# Design review: a minibinder for the Pam3 gp18 domain

The target was the cyanophage baseplate Pam3 plug gp18 domain-containing protein.

Target sequence, possibly a single domain: MGISTIPLRAIASQSVNVILAGQPCTIDLRQRGGRQYLSLSLNGTPICQGVLLVNRSAIVRAAYTGFIGDIAVIDTQGDDAPEYTGWGTRWFLAFNDAV

Starting binder: MNPEDQRHLLEIIDILFKIDKIHTQNFSPKMKERMKKRVRRRYRILYKKLKSPELKRMHDRIIRLIDQ

The predicted pose of the binder on its target:
Amino acid sequence: MGISTIPLRAIASQSVNVILAGQPCTIDLRQRGGRQYLSLSLNGTPICQGVLLVNRSAIVRAAYTGFIGDIAVIDTQGDDAPEYTGWGTRWFLAFNDAV
Amino acid sequence: MNPEDQRHLLEIIDILFKIDKIHTQNFSPKMKERMKKRVRRRYRILYKKLKSPELKRMHDRIIRLIDQ
Repeated sequence: MGISTIPLRAIASQSVNVILAGQPCTIDLRQRGGRQYLSLSLNGTPICQGVLLVNRSAIVRAAYTGFIGDIAVIDTQGDDAPEYTGWGTRWFLAFNDAV
Repeated sequence: MNPEDQRHLLEIIDILFKIDKIHTQNFSPKMKERMKKRVRRRYRILYKKLKSPELKRMHDRIIRLIDQ
């Protein structure tokens, strides 16, 4: 099973450096209008920018980007978009290396 | 979250990714049904192991997602 969670702090904006399936990535989370937006870079190259986070929607989806795997938000208490105070308790950012 | 509940969460997340694959990729209806049957069986086994009330509360949502 190639599933992991990406550790996040429960704060409105953050930048996280993480290695996902051997890929050095930067994940930027930014707050706009009460919503969380994600940007993903691999080795400094943007894979996706400013993606609105919703529950259970795969974020990258595209093999043509050269990114191995995909990322999704999982709400463990409902079917709602992530709110930053719930990162790490209610909402989890998940990585799957086998998509 | 304690380590056992975390392992169970990761299993649930893997199941959710497989459900998404079934519904979004171009499988025949018969293949989709076999895949759903396998995922449903896997989830029922996992559900018997769950101790976390939060994870148990996902049950109806997970079943609905499988059966879509």

All structures and binding outcomes here are predictions, with no laboratory measurement behind them.

## 1. Binder positions 1, 16, 20 and 54

The first candidate had alanine in place of both Met1 and Leu16, leucine in place of Asp20 and threonine in place of Glu54. Met1 had rested on target Phe92 and Leu16 on target Ile74. Asp20 had no lasting contact, and Glu54 only grazed target Thr76 and Gln77.

It ranked far lower than its parent, the starting design, and had no reliable binding pose. Trimming hydrophobic side chains may have cost packing, although no single change could be blamed.

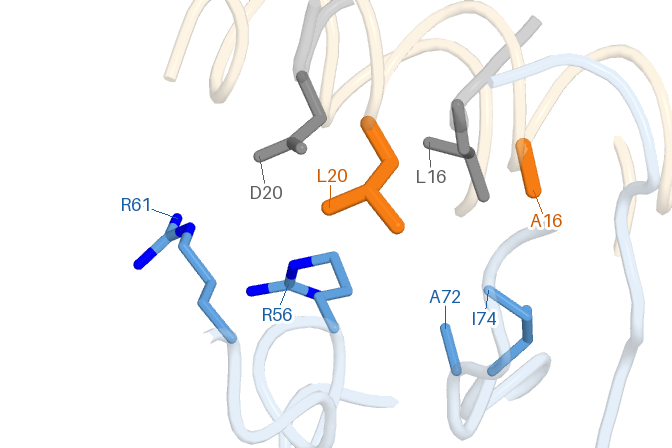
Alanine in place of Leu16 and leucine in place of Asp20, with old side chains gray, new ones orange and target Arg56, Arg61, Ala72 and Ile74 blue. These views use one predicted model apiece and draw its polar contacts as dashes; the description keeps to bonds found in a majority of the models.

## 2. Binder positions 9, 19, 20 and 50

This candidate carried phenylalanine in place of Leu9, leucine in place of Ile19, arginine in place of Asp20 and isoleucine in place of Leu50. Only Leu9 had held a steady contact, with target Phe92.

The combination was computed to be favorable and became the parent. Phe9 still met target Phe92, while Arg20 lay against target Arg56 and Ala72 and formed a salt bridge with Asp70. Leu19 and Ile50 made no lasting contact. The pose shifted, bringing binder Phe17 onto target Asp70 and Ala94 and taking binder Leu10 off target Ile3. Exchanging an acid for a base near the target's Asp70 plausibly helped, but was not tested alone.

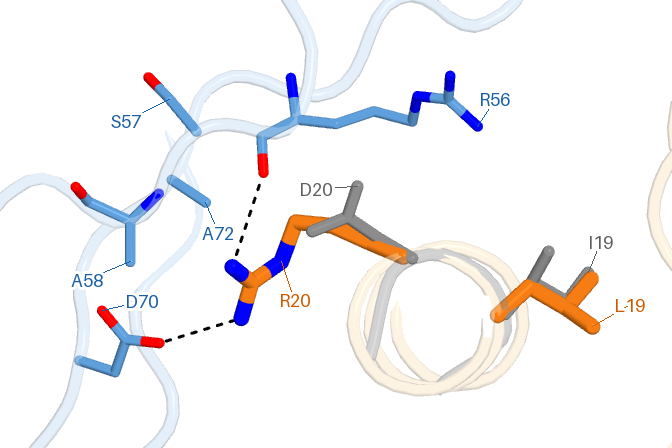
Arginine in place of Asp20 and leucine in place of Ile19 near target Arg56, Asp70 and Ala72, with the old binder laid onto the new pose.

## 3. Binder positions 14 and 17

Glutamate went in place of Asp14 and histidine in place of Phe17, both on the first helix. Asp14 had touched target Ile3, and Phe17 had covered target Ile3, Asp70, Ala72, Ile74, Ala94 and Asn96.

A much weaker binder was expected, and no pose could be trusted. Histidine's smaller, polar ring may have suited this largely hydrophobic strand surface poorly, though the longer acid could also have contributed.

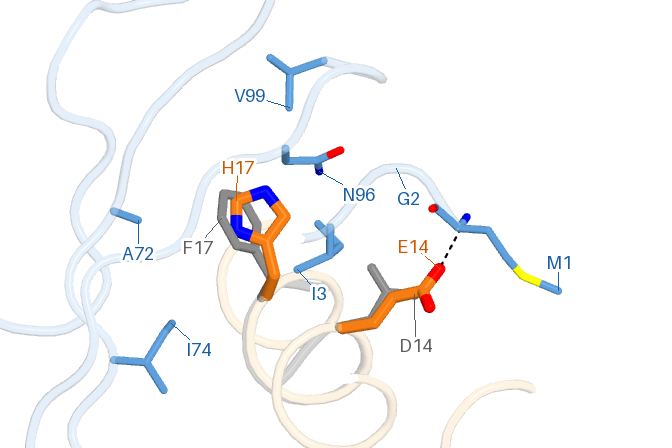
Histidine in place of Phe17 and glutamate in place of Asp14, beside target Ile3, Ala72, Ile74 and Asn96.

## 4. Binder positions 9, 14, 21 and 61

The changes were tyrosine in place of Phe9, lysine in place of both Asp14 and Arg61, and leucine in place of Lys21. Phe9 had sat on target Phe92 and Asp14 on target Ile3, while Lys21 brushed target Asp70, Ala98 and Val99. Arg61 had touched target Gln77 and hydrogen-bonded to the backbone of Asp75 and Gly78.

The candidate ranked far below the parent, without a dependable pose. The added hydroxyl, the charge reversal and the loss of arginine's hydrogen-bonding group were all possible causes.

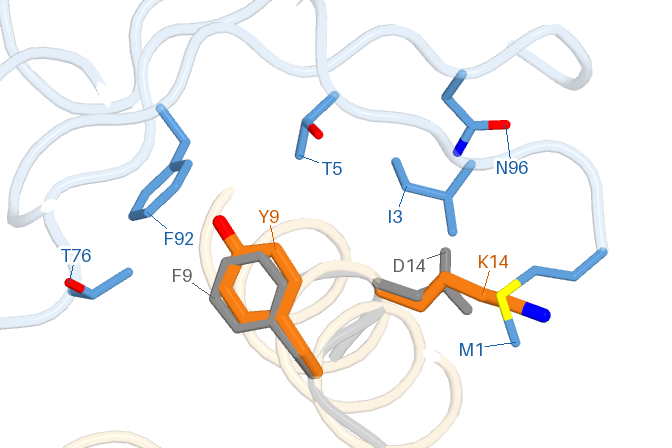
Lysine in place of Asp14 and tyrosine in place of Phe9, laid onto the parent's pose near target Ile3, Thr76 and Phe92.

## 5. Binder positions 20 and 21

Neighboring bases were swapped: lysine in place of Arg20 and arginine in place of Lys21. Arg20 had paired with target Asp70 and leaned on Arg56 and Ala72, whereas Lys21 had made only glancing contact.

The swap was computed to be strongly unfavorable, leaving the pose uncertain. Net charge was unchanged, so side-chain shape or hydrogen-bond geometry probably mattered at one position or both.

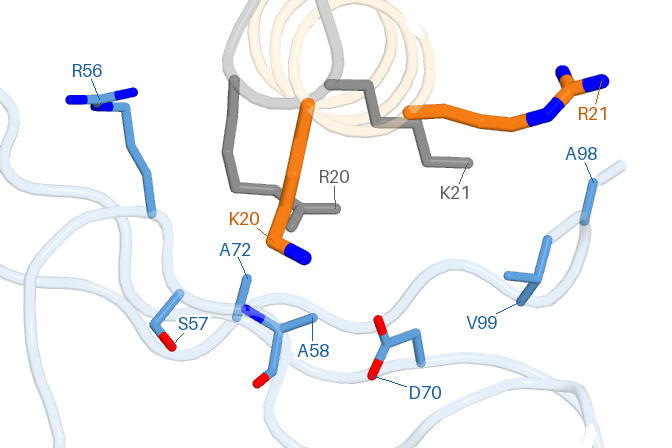
Lysine in place of Arg20 and arginine in place of Lys21, with target Arg56, Asp70, Ala72 and Val99.

## 6. Binder position 10

The only change was tryptophan in place of Leu10, which had skimmed target Met1, Ile3, Ser4 and Thr5.

This candidate was expected to bind far more weakly and found no convincing pose. Leucine's light contact apparently did not mean there was room for an indole beside the target's N-terminal segment.

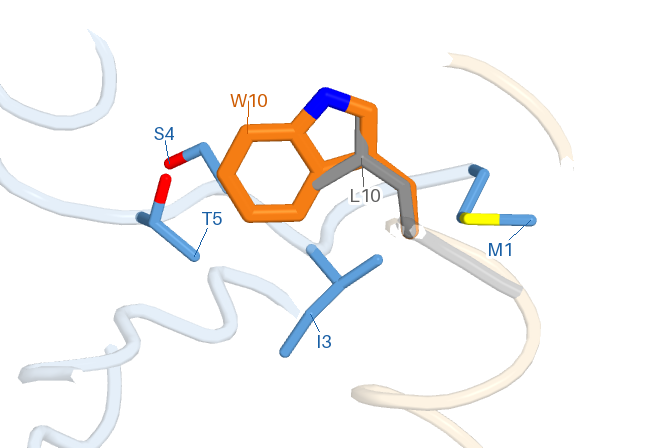
Tryptophan in place of Leu10, laid onto the parent's pose beside target Met1, Ile3, Ser4 and Thr5.

## 7. Binder position 11

Here isoleucine stood in place of Glu11, which had rested against target Met1.

The ranking was essentially unchanged, and the parent was kept. Ile11 made the same contact, suggesting that it needed no negative charge and gained little from a hydrophobic side chain.

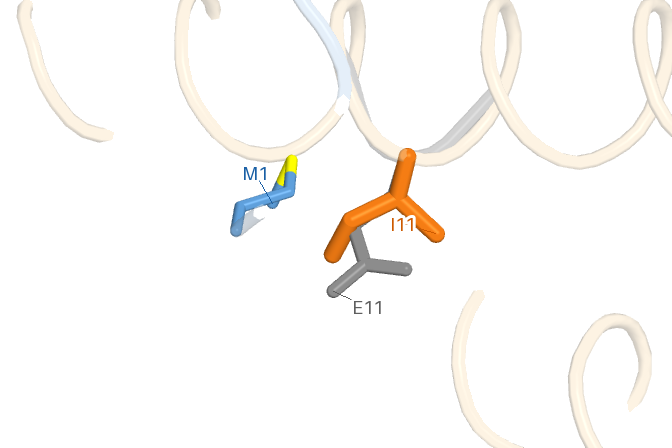
Isoleucine in place of Glu11, next to target Met1.

## 8. Binder position 17

Serine was put in place of Phe17, whose ring had spanned the target's strands around Ile3, Ala72, Ile74 and Ala94.

On its own, this change was computed to be highly unfavorable, with no credible pose. As with the earlier histidine, a smaller, more polar side chain probably left this hydrophobic patch poorly covered.

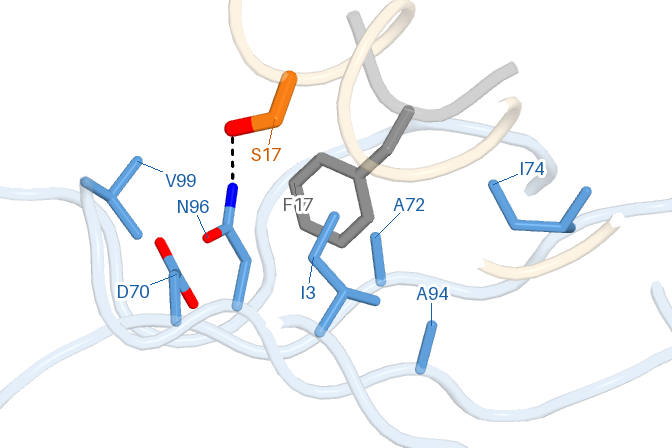
Serine in place of Phe17, facing target Ile3, Ala72, Ile74, Ala94 and Asn96.

## 9. Binder positions 10, 13, 61 and 65

This candidate combined lysine in place of Leu10, arginine in place of Ile13, tyrosine in place of Arg61 and phenylalanine in place of Leu65. Ile13 had nestled against target Ile3, Thr5 and Ile74, and Arg61 had bonded to the target's backbone at Asp75 and Gly78. Leu10 had lightly touched the target's N-terminus, and Leu65 its Arg56.

It ranked much lower, and its placement was unresolved. Burying a charge at position 13 was a plausible cause, but the other changes clouded the reading.

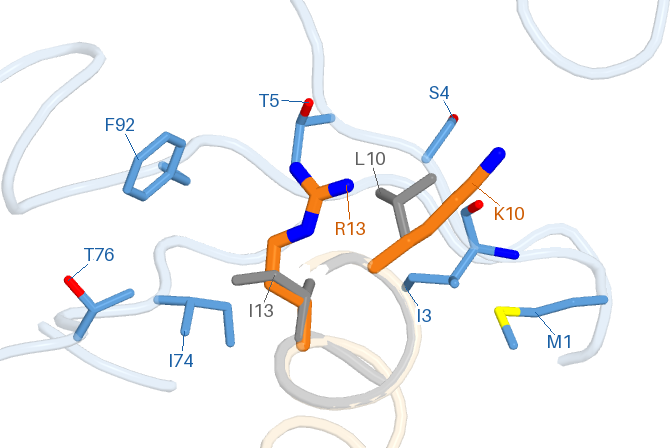
Arginine in place of Ile13 and lysine in place of Leu10, laid onto the parent's pose near target Ile3, Thr5 and Ile74.

## 10. Binder positions 9, 14, 20 and 21

Glutamate went in place of both Phe9 and Asp14, valine in place of Arg20 and arginine in place of Lys21. Phe9 had contacted target Phe92 and Asp14 target Ile3. Arg20 had bridged to target Asp70, which Lys21 only brushed.

The result was expected to be a far weaker binder and lacked a reliable pose. A carboxylate facing the target's Phe92 may have been costly, though the changes could not be separated.

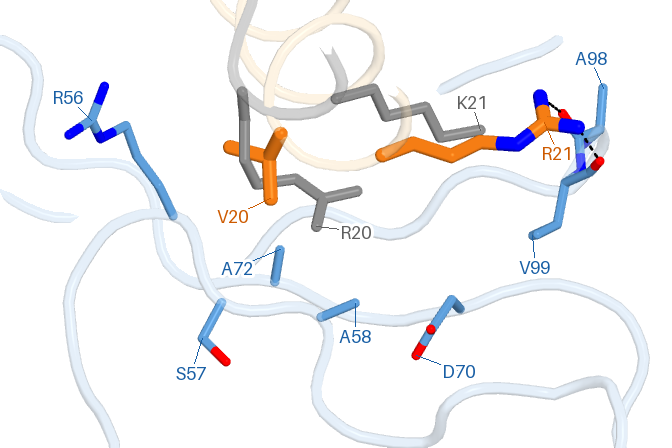
Valine in place of Arg20 and arginine in place of Lys21, near target Arg56, Asp70 and Ala72.

## 11. Binder position 9

The candidate had tryptophan in place of Phe9, the partner of target Phe92.

It ranked far lower, with no trustworthy pose. Leucine and phenylalanine had both been accommodated here, while tyrosine and glutamate had appeared only in low-ranking combinations. The site seemed to prefer a nonpolar side chain no larger than phenylalanine.

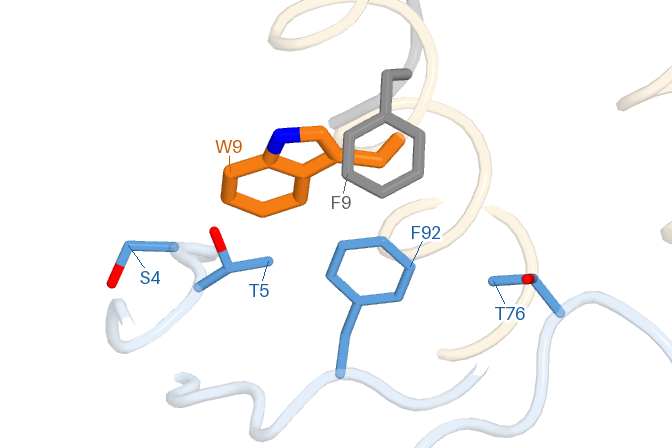
Tryptophan in place of Phe9, laid onto the parent's pose near target Thr5, Thr76 and Phe92.

## 12. Binder position 20

Valine was tried alone in place of Arg20, which had touched target Arg56 and Ala72 and paired with Asp70.

This candidate was expected to be a stronger binder and became the parent. Val20 packed against target Arg56, binder Lys21 took over the salt bridge to target Asp70, and binder Phe17 extended onto target Ile71 and Phe95. The acid could apparently be served from either position. Valine alone was therefore unlikely to explain the tenth candidate's fall.

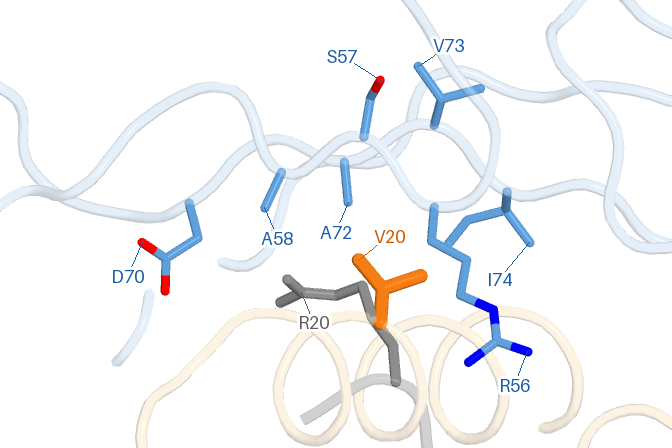
Valine in place of Arg20, with target Arg56, Asp70, Ala72 and Ile74.

## 13. Binder positions 26 and 58

The changes were lysine in place of Asn26, a loop residue without steady target contact, and phenylalanine in place of Met58, which lay on target Thr76 from the third helix.

The pair was computed to be unfavorable. Phe58 kept the Thr76 contact, and Lys26 made none that lasted. Binder Arg61 gained contact with target Thr76 and a hydrogen bond to the Gly78 backbone, but also came close to target Arg56. Repulsion between the arginines may have outweighed those gains.

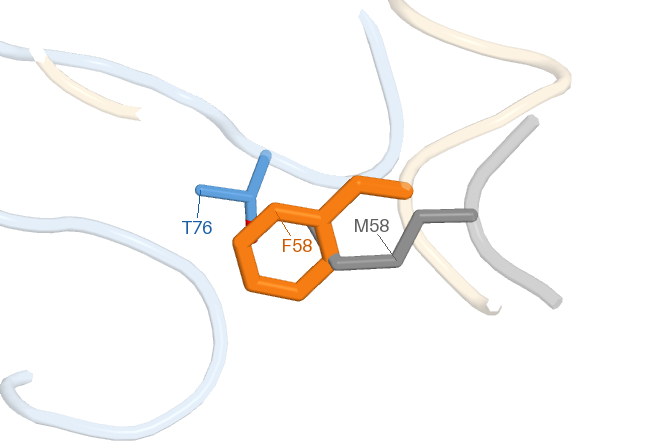
Phenylalanine in place of Met58, beside target Thr76.

## 14. Binder position 16

This candidate had valine in place of Leu16, which had leaned on target Ile74 and Thr76.

It ranked far beneath the parent and had no secure pose. Valine is shorter and less comfortable in a helix. Together with the earlier alanine, it suggested that this position needed enough length to reach target Ile74.

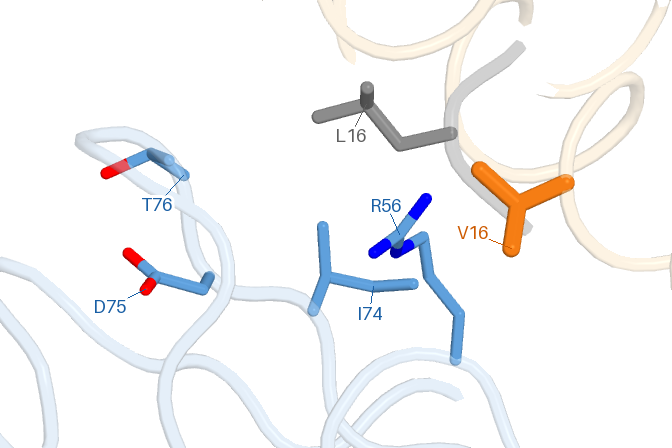
Valine in place of Leu16, near target Arg56, Ile74 and Thr76.

## 15. Binder positions 11 and 21

Aspartate went in place of Glu11 and arginine in place of Lys21. Glu11 had touched target Met1, and Lys21 had held the salt bridge to target Asp70.

A much weaker binder was expected. Asp11 hardly reached target Met1, Arg21 made no stable contact, and binder Ile13 lost target Phe92. The broken salt bridge was a likely cause: every candidate with Arg21 had ranked far lower, although none carried it alone.

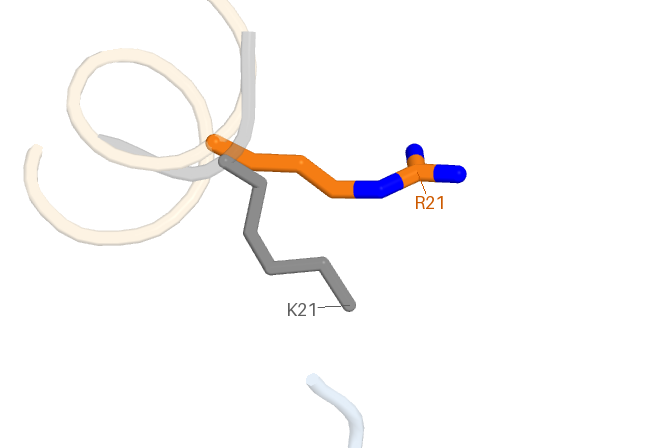
Arginine in place of Lys21, with the old binder laid onto the new pose and no target residue near enough to draw.

## 16. Binder positions 7 and 11

Tyrosine was put in place of both Arg7 and Glu11. Arg7 had grazed target Met1, and Glu11 had rested on it.

These changes were computed to be strongly unfavorable, and no dependable pose emerged. Since isoleucine had been tolerated at position 11, the modest original contacts did not explain so large a drop.

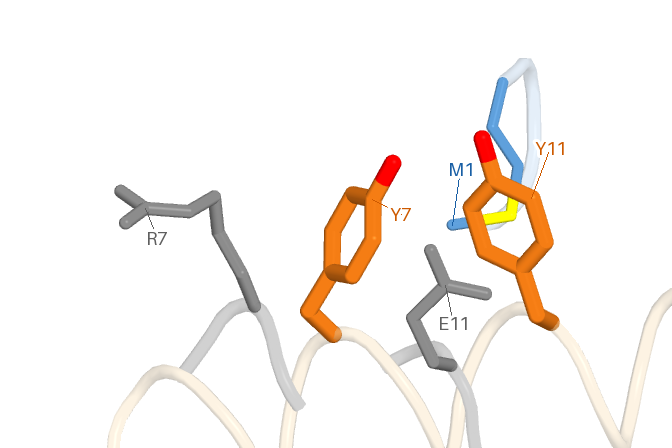
Tyrosine in place of both Glu11 and Arg7, near target Met1.

## 17. Binder positions 16 and 20

This candidate had phenylalanine in place of Leu16 and arginine in place of Val20. Leu16 had contacted target Ile74 and Thr76, and Val20 target Arg56.

It ranked higher and replaced the parent. Phe16 spread across target Arg56, Ala72 and Ile74. Arg20 paired with target Asp70 and hydrogen-bonded to the backbone of Arg56, Ser57 and Ile71. Binder Phe9 and Arg61 gained contacts with target Thr76, while binder Ile13 lost target Thr5, Ile74 and Phe92. Valine had outranked arginine alongside Leu16, so the larger ring may have helped both by adding packing and by letting arginine settle differently.

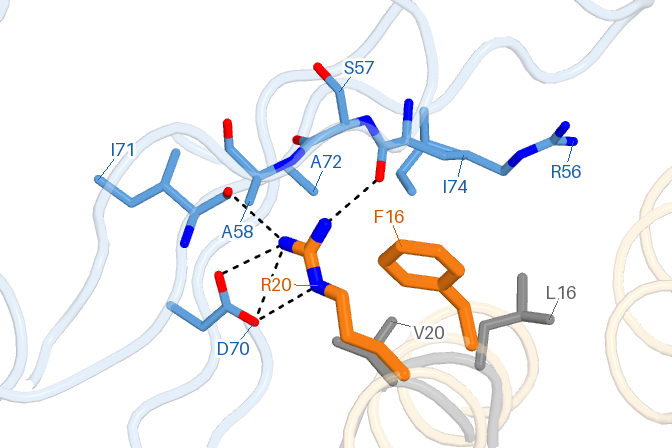
Arginine in place of Val20 and phenylalanine in place of Leu16 near target Arg56, Ser57, Asp70, Ile71 and Ile74, with the old binder laid onto the new pose.

## The best design and what the target favored

Candidate 17 was the best overall, ranking far above the start with a confidently predicted interface. It carried forward Phe9, Phe16, Leu19, Arg20 and Ile50.

Final binder: MNPEDQRHFLEIIDIFFKLRKIHTQNFSPKMKERMKKRVRRRYRILYKKIKSPELKRMHDRIIRLIDQ

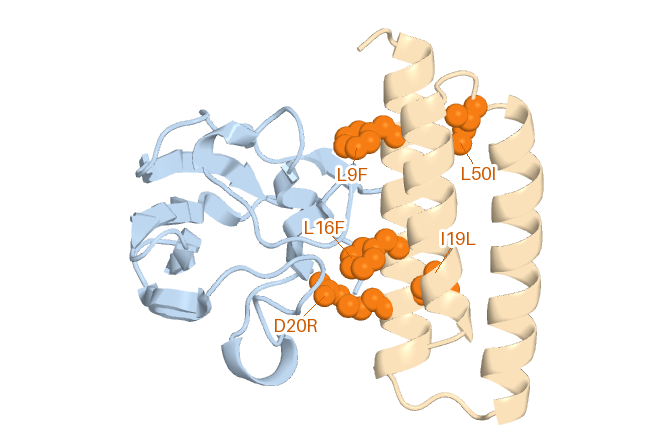
The final complex, with the target pale blue, the binder pale orange and side chains that differ from the start as orange spheres.

The predictions favored a hydrophobic face of the binder's first helix laid across the target's strands. Phe17 covered target Ile3, Ala72, Ala94 and Phe95, Phe16 reached target Arg56 and Ile74, and Phe9 met target Thr5, Thr76 and Phe92. Binder Leu10, Ile13 and Asp14 lined the target's N-terminal segment.

They also favored a base paired with target Asp70: binder Arg20 alongside Phe16, or Lys21 alongside Val20. On the third helix, binder Met58 and Arg61 held the target loop from Thr76 to Gly78, and Leu65 rested on target Arg56, though none of these was tested alone.

The clearest changes to avoid were serine at binder position 17, valine at 16 and tryptophan at 9 or 10, each computed to be strongly unfavorable by itself. Charges at 9 or 13, replacements for Asp14 or Arg61, and arginine at 21 were also disfavored, but only in combinations.